Designing a minibinder for a MIP18 family-like domain-containing protein

This site mixes greasy side chains with acidic ones, and much of it lies in loops with exposed backbone. A binder has to cover the nonpolar surface without stranding polar groups away from water. Structures and outcomes here are computed: each verdict reflects a predicted interface score, and no affinity has been measured.

Target, a MIP18 family-like domain-containing protein: MIEEEEVWEKLEKVEDPEFGTSMVEMGLIDSVKIKDETVQVRFHLTAPMCPPTFALDMGEQIKESVSDIEGVESVAVQVKNHNRAEELNQRLEEG

Starting binder, 83 residues: DRLLRKYLRERMRARYDIKPRMYYLEDEAEILEEMIRLGIDAERARRRLEEVKRMMADLLEEYRRLMREYRRKIEEAERRLAQ

A model of the two together, with the target as the first chain:
């Protein structure tokens, strides 16, 4: 059974590229939801206009870190409040 | 105080140096992707796109390294001021 606390512990290790500080410490994780063997994570960046490359890298690191949890079969990651959010979320869904 | 302000300014300059270079690469990648989709010079566009993606990855790695380094320096300078 996937524990939400374990997901948050993994997310604490994911750094924001603008400050080199934990996304959790900076308040950038908007929600964590667990359904069956899927973990959903929604996040935002410190700036809505940041380079898409930064947002994609953040999303991929979240997927990698959370996928490392035993029992997790898939990780769905969504970026919020980015000027190109729809495009970025489509790309994150495909990876 | 003077050391802290130096590091904050240097961090700002690094951001102003690197982010525009990333935006440029992202714009070029978009153009190349469109050329591939439309079949315009697609083989050359694919080769260049691979190069651009490598440059973007390298630039992001450099950015993360610099931001971590400035974080460390700034935190140390802040600790000295708090004494």
């Amino acid at each position: 059974m996937i524990e939400e606390e374990e997901v948050w512990e993994k997310l604490e290790k994911v750094e924001d590229p603008e400050f080199g500080t934990s996304m959790v410490e900076m308040g950038l994780i908007d929600s964590v939801k667990i359904k069956d063997e899927t973990v959903q994570v929604r996040f935002h960046l410190t700036a809505p206009m940041c380079p898409p490359t930064f947002a994609l890298d953040m999303g991929e690191q979240i997927k990698e870190s959370v996928s490392d949890i035993e029992g997790v079969e898939s990780v769905a990651v969504q970026v919020k409040n980015h000027n190109r959010a729809e495009e970025l979320n489509q790309r994150l869904e495909e990876g | 105080d003077r050391l802290l302000r130096k590091y904050l300014r240097e961090r700002m300059r690094a951001r102003y140096d690197i982010k525009p270079r990333m935006y440029y690469l992202e714009d070029e990648a978009e153009i190349l992707e469109e050329m591939i989709r439309l079949g315009i010079d697609a083989e050359r566009a694919r080769r260049r796109l691979e190069e651009v993606k490598r440059m973007m990855a390298d630039l992001l790695e450099e950015y993360r390294r610099l931001m971590r380094e400035y974080r460390r320096k700034i935190e140390e300078a802040e600790r000295r001021l708090a004494q």

The binder's first helix lies across target P51, P52, T53 and F54, while its second runs past target D57 and the loop from E15 to T21. Every swap is in the binder, and each mutant is made from, and compared with, the best design so far.

Q: Binder Y23 rests on target P51 and hydrogen-bonds to the M49 backbone, while binder L60 contacts target F54 and D57. What comes of Y23F with L60V?

A: The pair is predicted to improve binding and is kept. F23 gives up the hydrogen bond and lies against target C50 and P51, while V60 retains leucine's partners. A wholly nonpolar ring may suit this patch, though either swap could supply the gain.

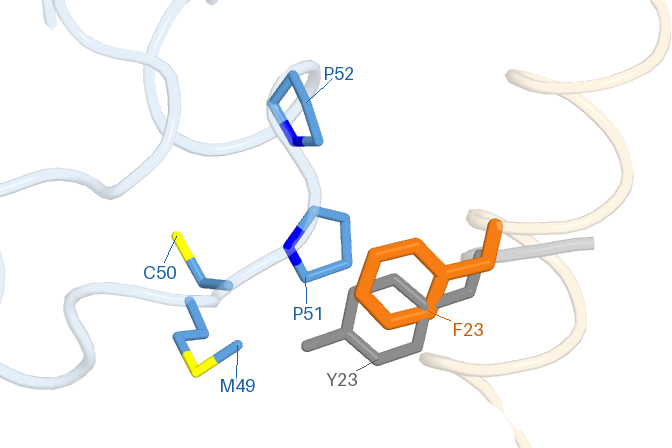
Y23F beside target M49, C50, P51 and P52, with the old side chain gray, the new one orange and target residues blue. Only one of the repeated predictions is pictured each time, with dashes for its possible hydrogen bonds; a bond that most other predictions lack is treated as absent in the text.

Q: Binder M56 touches target T53. Binder R71 lies along target G20 and T21, hydrogen-bonding to the G20 backbone. How do M56L and R71Q fare?

A: Predicted affinity falls sharply, and no reliable bound arrangement emerges. Branched leucine may fit poorly by target T53, or glutamine may miss arginine's hold on the loop.

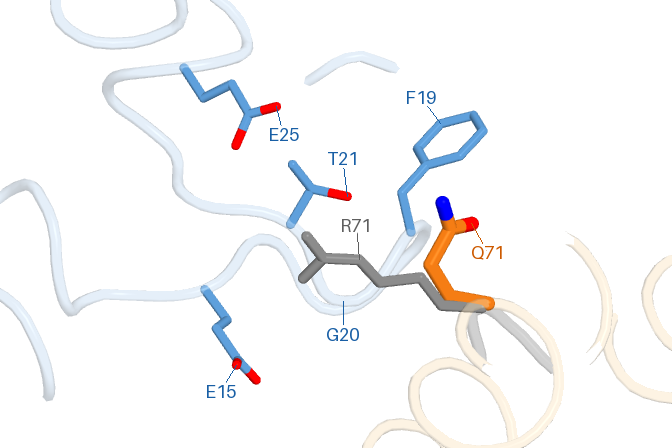
R71Q, overlaid on the earlier pose, near target F19, G20 and T21.

Q: Binder E26 contacts target P51 and P52 and hydrogen-bonds to both the backbone and side chain of T53. Binder M67 covers target P17 and E18, and binder R71 holds G20. What follows from E26Y, M67H and R71H?

A: The trio is predicted to be strongly deleterious, leaving the binder's placement uncertain. Tyrosine probably cannot copy the carboxylate's bonds to target T53, but the histidines may share the blame.

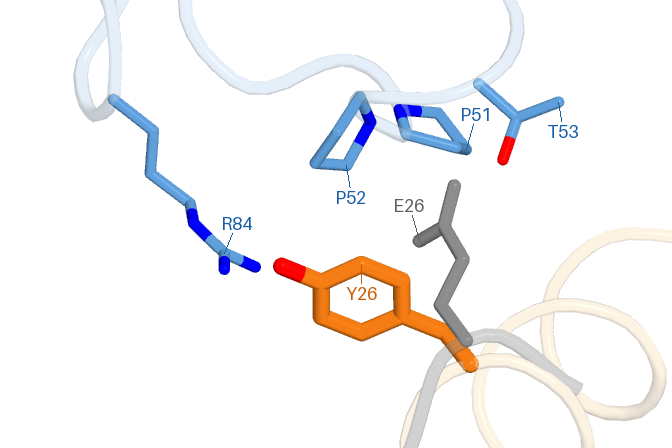
E26Y, overlaid on the earlier pose, near target P51, P52 and T53.

Q: Binder F23 touches target C50 and P51. Binder Y63 sits against target P17, E18 and F54, with a hydrogen bond to E18. What about F23V and Y63F?

A: The mutant is predicted to be neutral and is not adopted. V23 reaches only target P51, while F63 keeps the ring contacts without the hydrogen bond. The tyrosine hydroxyl seems dispensable, unless the swaps offset each other.

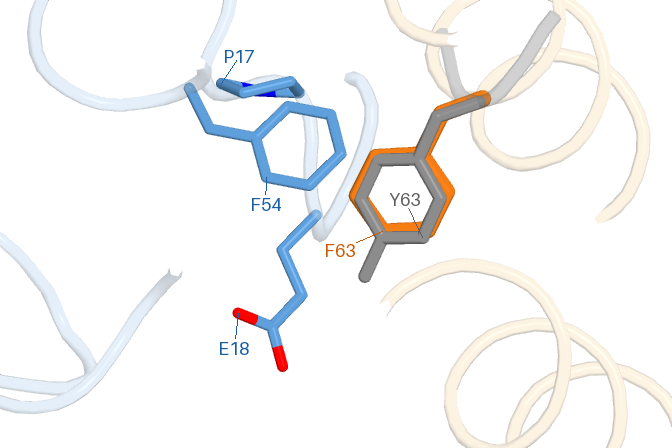
Y63F among target P17, E18 and F54.

Q: Binder E26 bonds to target T53, and binder V60 meets target F54 and D57. What happens with E26L and V60L?

A: Predicted affinity is much lower, with no dependable model of the complex. Leucine at 60 was accommodated in the starting design, so suspicion falls on L26, whose side chain cannot accept hydrogen bonds.

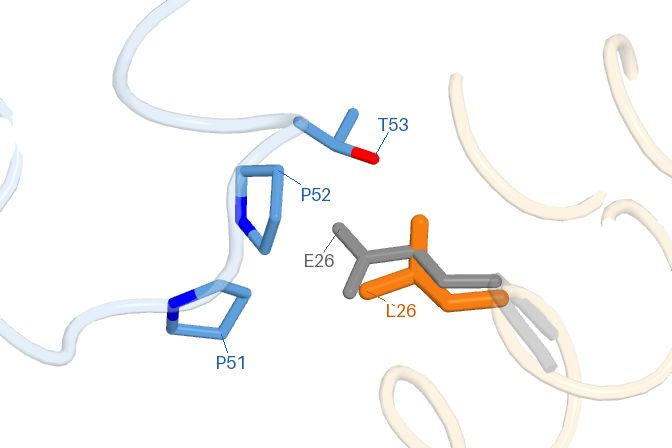
E26L, overlaid on the earlier pose, near target P51, P52 and T53.

Q: Binder R11 leans on target F19, and binder Y63 on target P17, E18 and F54. How does R11I with Y63F compare?

A: It is far inferior by the score and has no trustworthy docking. Since Y63F was tolerated alongside F23V, R11I is the likelier cause. Isoleucine may be too short to reach target F19.

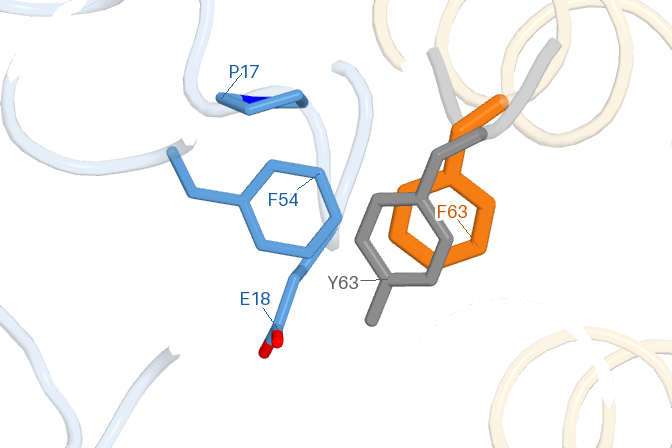
Y63F with target P17, E18 and F54.

Q: Binder P20 has no consistent target partner, while binder R71 contacts target G20 and T21. What do P20A and R71N do?

A: They are predicted to impair binding greatly. A20 still has no partner, and N71 bonds to the target F19 backbone in place of G20. Binder R11 loses its packing on target F19 and binder R68 on E15, although binder R15 settles against E18. The loop contacts may have loosened, or removing proline may alter the first helix.

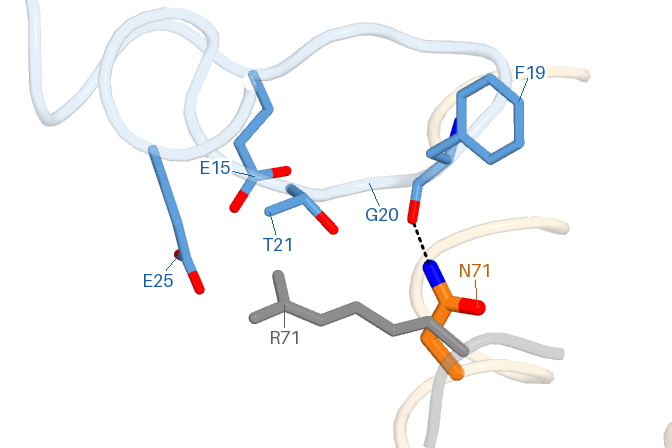
R71N near target F19, G20 and T21.

Q: Binder E26 bonds to target T53, while binder E30 and R68 form salt bridges with target R84 and E15, respectively. What is the effect of E26N, E30R and R68Q?

A: Predicted affinity drops steeply, and the binding position is unresolved. The swaps remove two charge pairings and the carboxylate at target T53, and R30 could repel target R84. Any of these might contribute.

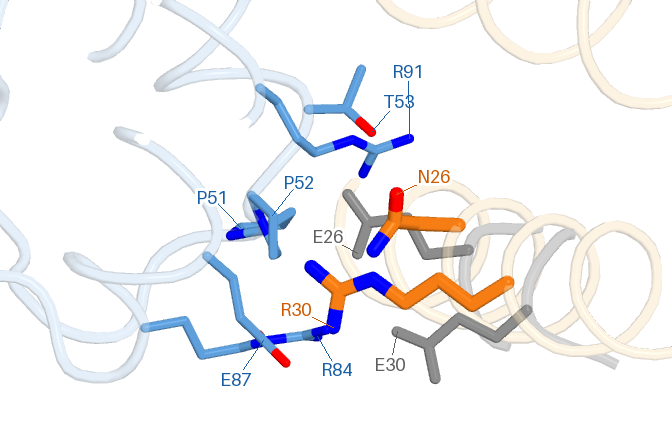
E26N and E30R, overlaid on the earlier pose, near target T53, R84, E87 and R91.

Q: Binder K19 forms a salt bridge with target E18 and touches P51. Binder A77 has no regular target contact. How do K19W and A77V turn out?

A: They are predicted to be beneficial, and both carry forward. W19 spreads over target A47, C50, P51 and F54, and binder I18 now meets F54 too. V77 stays clear of the target. Burying this nonpolar patch under a broad ring probably outweighs the lost salt bridge, though W19 is not tested alone.

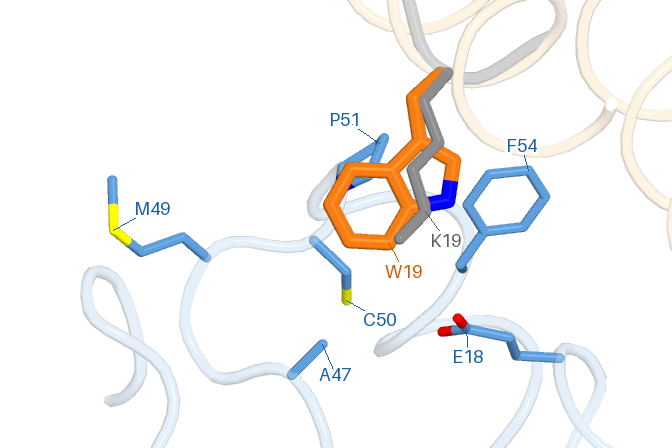
K19W with target E18, A47, C50, P51 and F54.

Q: Binder E26 bonds to target T53, binder E30 now only grazes target R84, and binder Y63 covers target P17, E18 and F54. What results from E26M, E30Q and Y63K?

A: The mutant is greatly inferior by the score, and no convincing complex forms. Methionine is a poor hydrogen-bond partner for target T53, and lysine puts a charge where a ring covered nonpolar surface. Both are plausible costs.

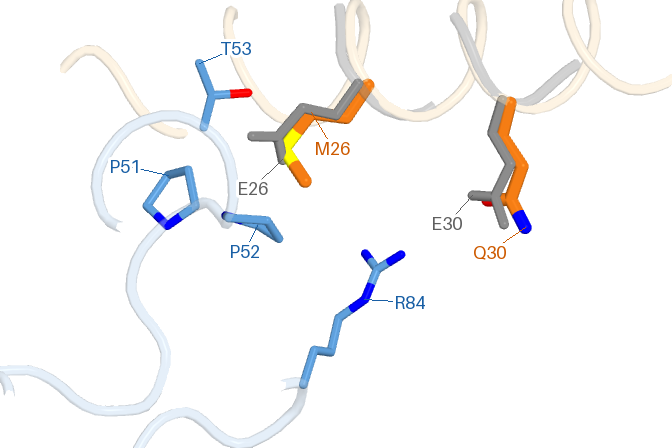
E26M and E30Q, overlaid on the earlier pose, near target P52, T53 and R84.

Q: Binder E34 has no lasting target contact, and binder M67 rests on target P17 and E18. What do E34A and M67H bring?

A: Predicted affinity is lower. H67 keeps both partners and adds a hydrogen bond to the target E18 backbone, while A34 remains out of contact. The contacts do not explain the decline.

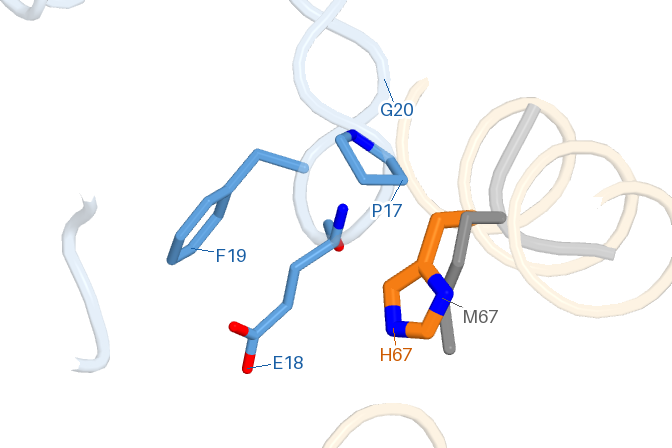
M67H near target P17, E18 and F19.

Q: Binder F23 lies on target C50 and P51, and binder V60 on target F54 and D57. What happens with F23K and V60K?

A: These swaps are predicted to impair binding severely, with no settled pose. Although lysine at 60 might pair with target D57, both swaps bring charge against nonpolar surface, where shedding water is probably costly.

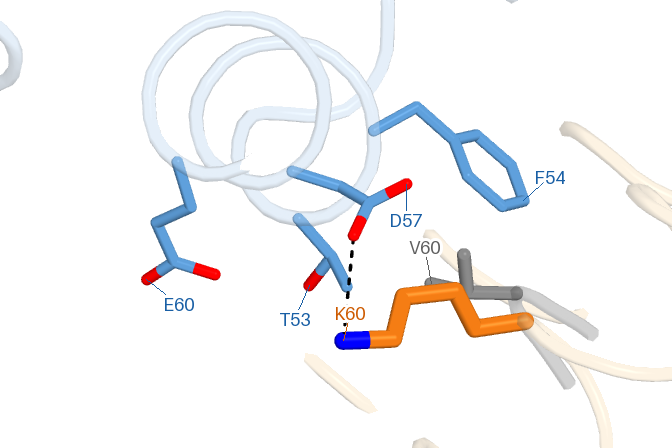
V60K near target T53, F54, D57 and E60.

Q: Binder W19 spans target A47, C50, P51 and F54, and binder F23 shares C50 and P51. How do W19F and F23L perform?

A: Predicted affinity falls a long way, and the binder cannot be placed with confidence. Valine at 23 was tolerated earlier, which points toward W19F or the combination. Shrinking both neighbors may leave the patch poorly filled.

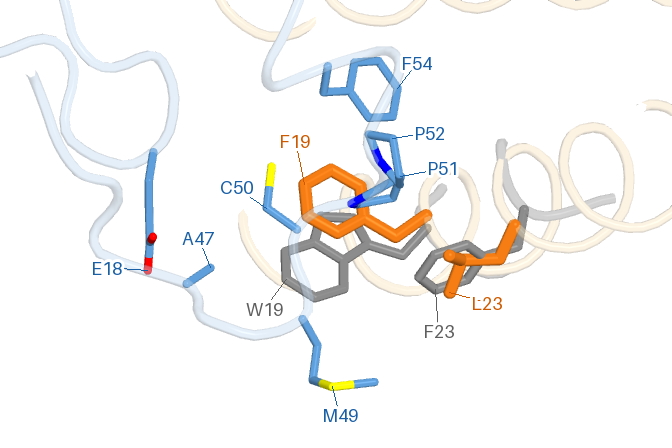
W19F and F23L with target A47, C50, P51 and F54.

Q: Binder E26 touches target P51 and P52 and bonds to T53, binder M56 rests on T53, and binder E50 has no steady partner. What comes of E26D, E50A and M56Q?

A: Predicted affinity rises, and all three are kept. D26 leaves target P51 but retains P52 and the bonds to T53, while Q56 adds its own hydrogen bond to T53. A50 has no partner. Binder F23 now reaches target P52, and binder E33 pairs with target R91. A shorter acid and a polar neighbor may fit the threonine more snugly, but the credit cannot be divided.

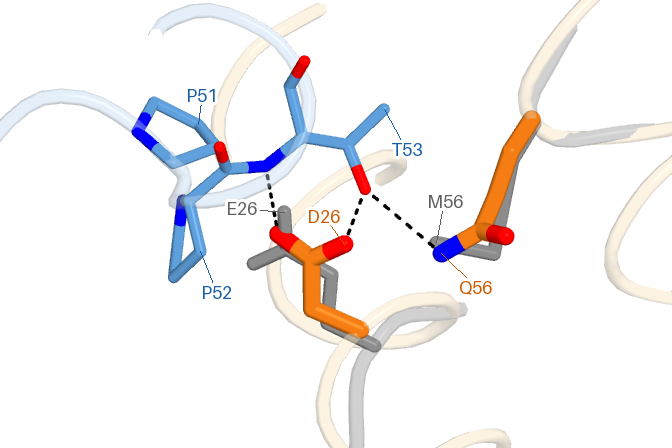
E26D and M56Q around target P51, P52 and T53.

Q: Binder M67 covers target P17 and E18, binder R71 holds target G20 and T21, and binder R80 has no regular contact. What about M67H, R71N and R80A?

A: The set is predicted to be neutral and is not kept. H67 touches only target E18, while N71 rests on F19 and bonds to the E18 and F19 backbone. Binder Y63 regains its bond to target E18, but binder W19 loses target F54 and binder V60 loses D57. Gains and losses may cancel.

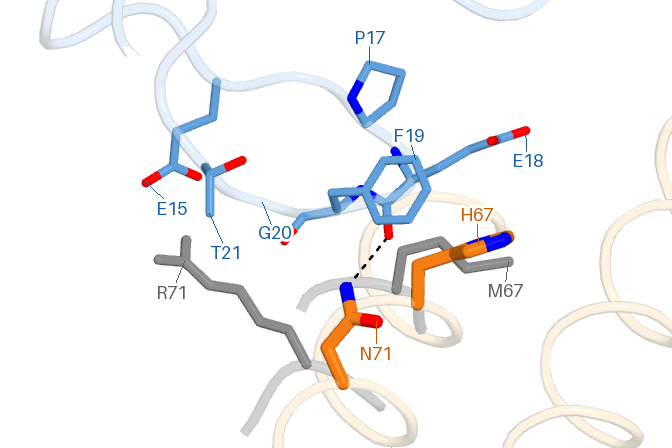
R71N and M67H along the target loop from E15 to T21.

Q: Binder A57 makes no consistent target contact, and binder M67 sits on target P17 and E18. How do A57G and M67R fare?

A: They are predicted to be highly deleterious. R67 keeps both partners and bonds to the target E18 backbone, and binder R11 gains a salt bridge to E18. However, binder Y63 loses target E18, and binder R64 loses target E15 and P17. Arginine may crowd these neighbors, or G57, still without a partner, may destabilize the helix.

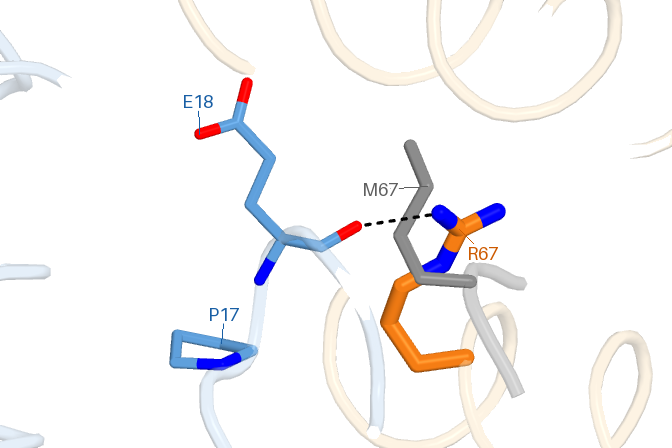
M67R beside target P17 and E18.

Q: With binder M67 on target P17 and E18, and binder R71 on target G20 and T21, what do M67H and R71N do by themselves?

A: Predicted affinity is about unchanged, so R80A evidently mattered little. H67 and N71 make the same contacts as they did with it, while binder R68 loses its salt bridge to target E15. Each swap appeared earlier in an inferior mutant, so their effects seem to depend on context. Neither is adopted.

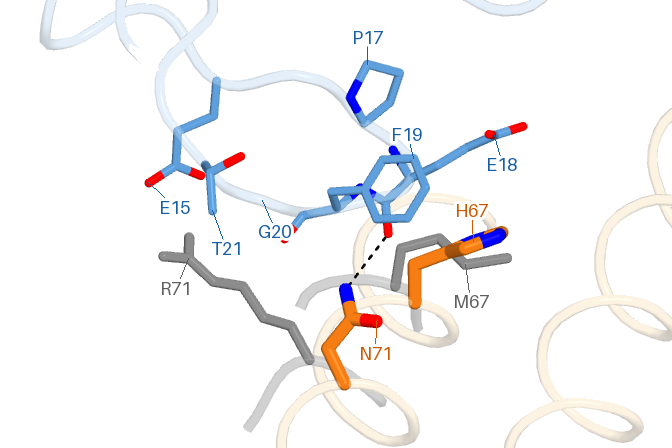
R71N and M67H with target P17, E18, F19 and G20.

The best design overall carries K19W, Y23F, E26D, E50A, M56Q, L60V and A77V. It is far superior to the start by the score, with a confidently predicted interface.

Final binder: DRLLRKYLRERMRARYDIWPRMFYLDDEAEILEEMIRLGIDAERARRRLAEVKRMQADLVEEYRRLMREYRRKIEEVERRLAQ

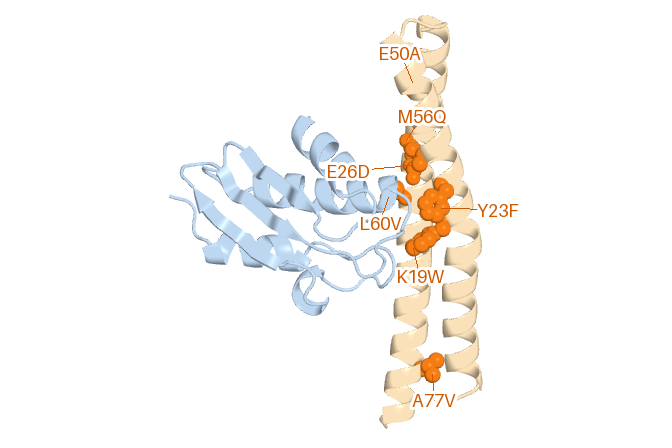
The whole final complex, with the target pale blue, the binder pale orange and side chains changed from the start as orange spheres.

The predictions favor nonpolar cover for the target patch from A47 to F54: a large ring at binder 19, supported by I18, M22, F23 and V60. At target T53 they favor a carboxylate at binder 26, with aspartate accompanied by Q56 faring best. Every mutant lacking an acid at 26 does badly, though each has other swaps too.

On the target loop from E15 to T21, the favored design has a ring at binder 63, methionine at 67 and arginines at 11, 15, 64, 68 and 71, although histidine at 67 with asparagine at 71 does about as well. Binder E30 and E33 complement target R84 and R91. The predictions discourage lysine at binder 23, 60 or 63, shrinking 19 and 23 together, isoleucine at 11, and assuming that an extra hydrogen bond is a gain. Because the swaps come in groups, these preferences remain inferences.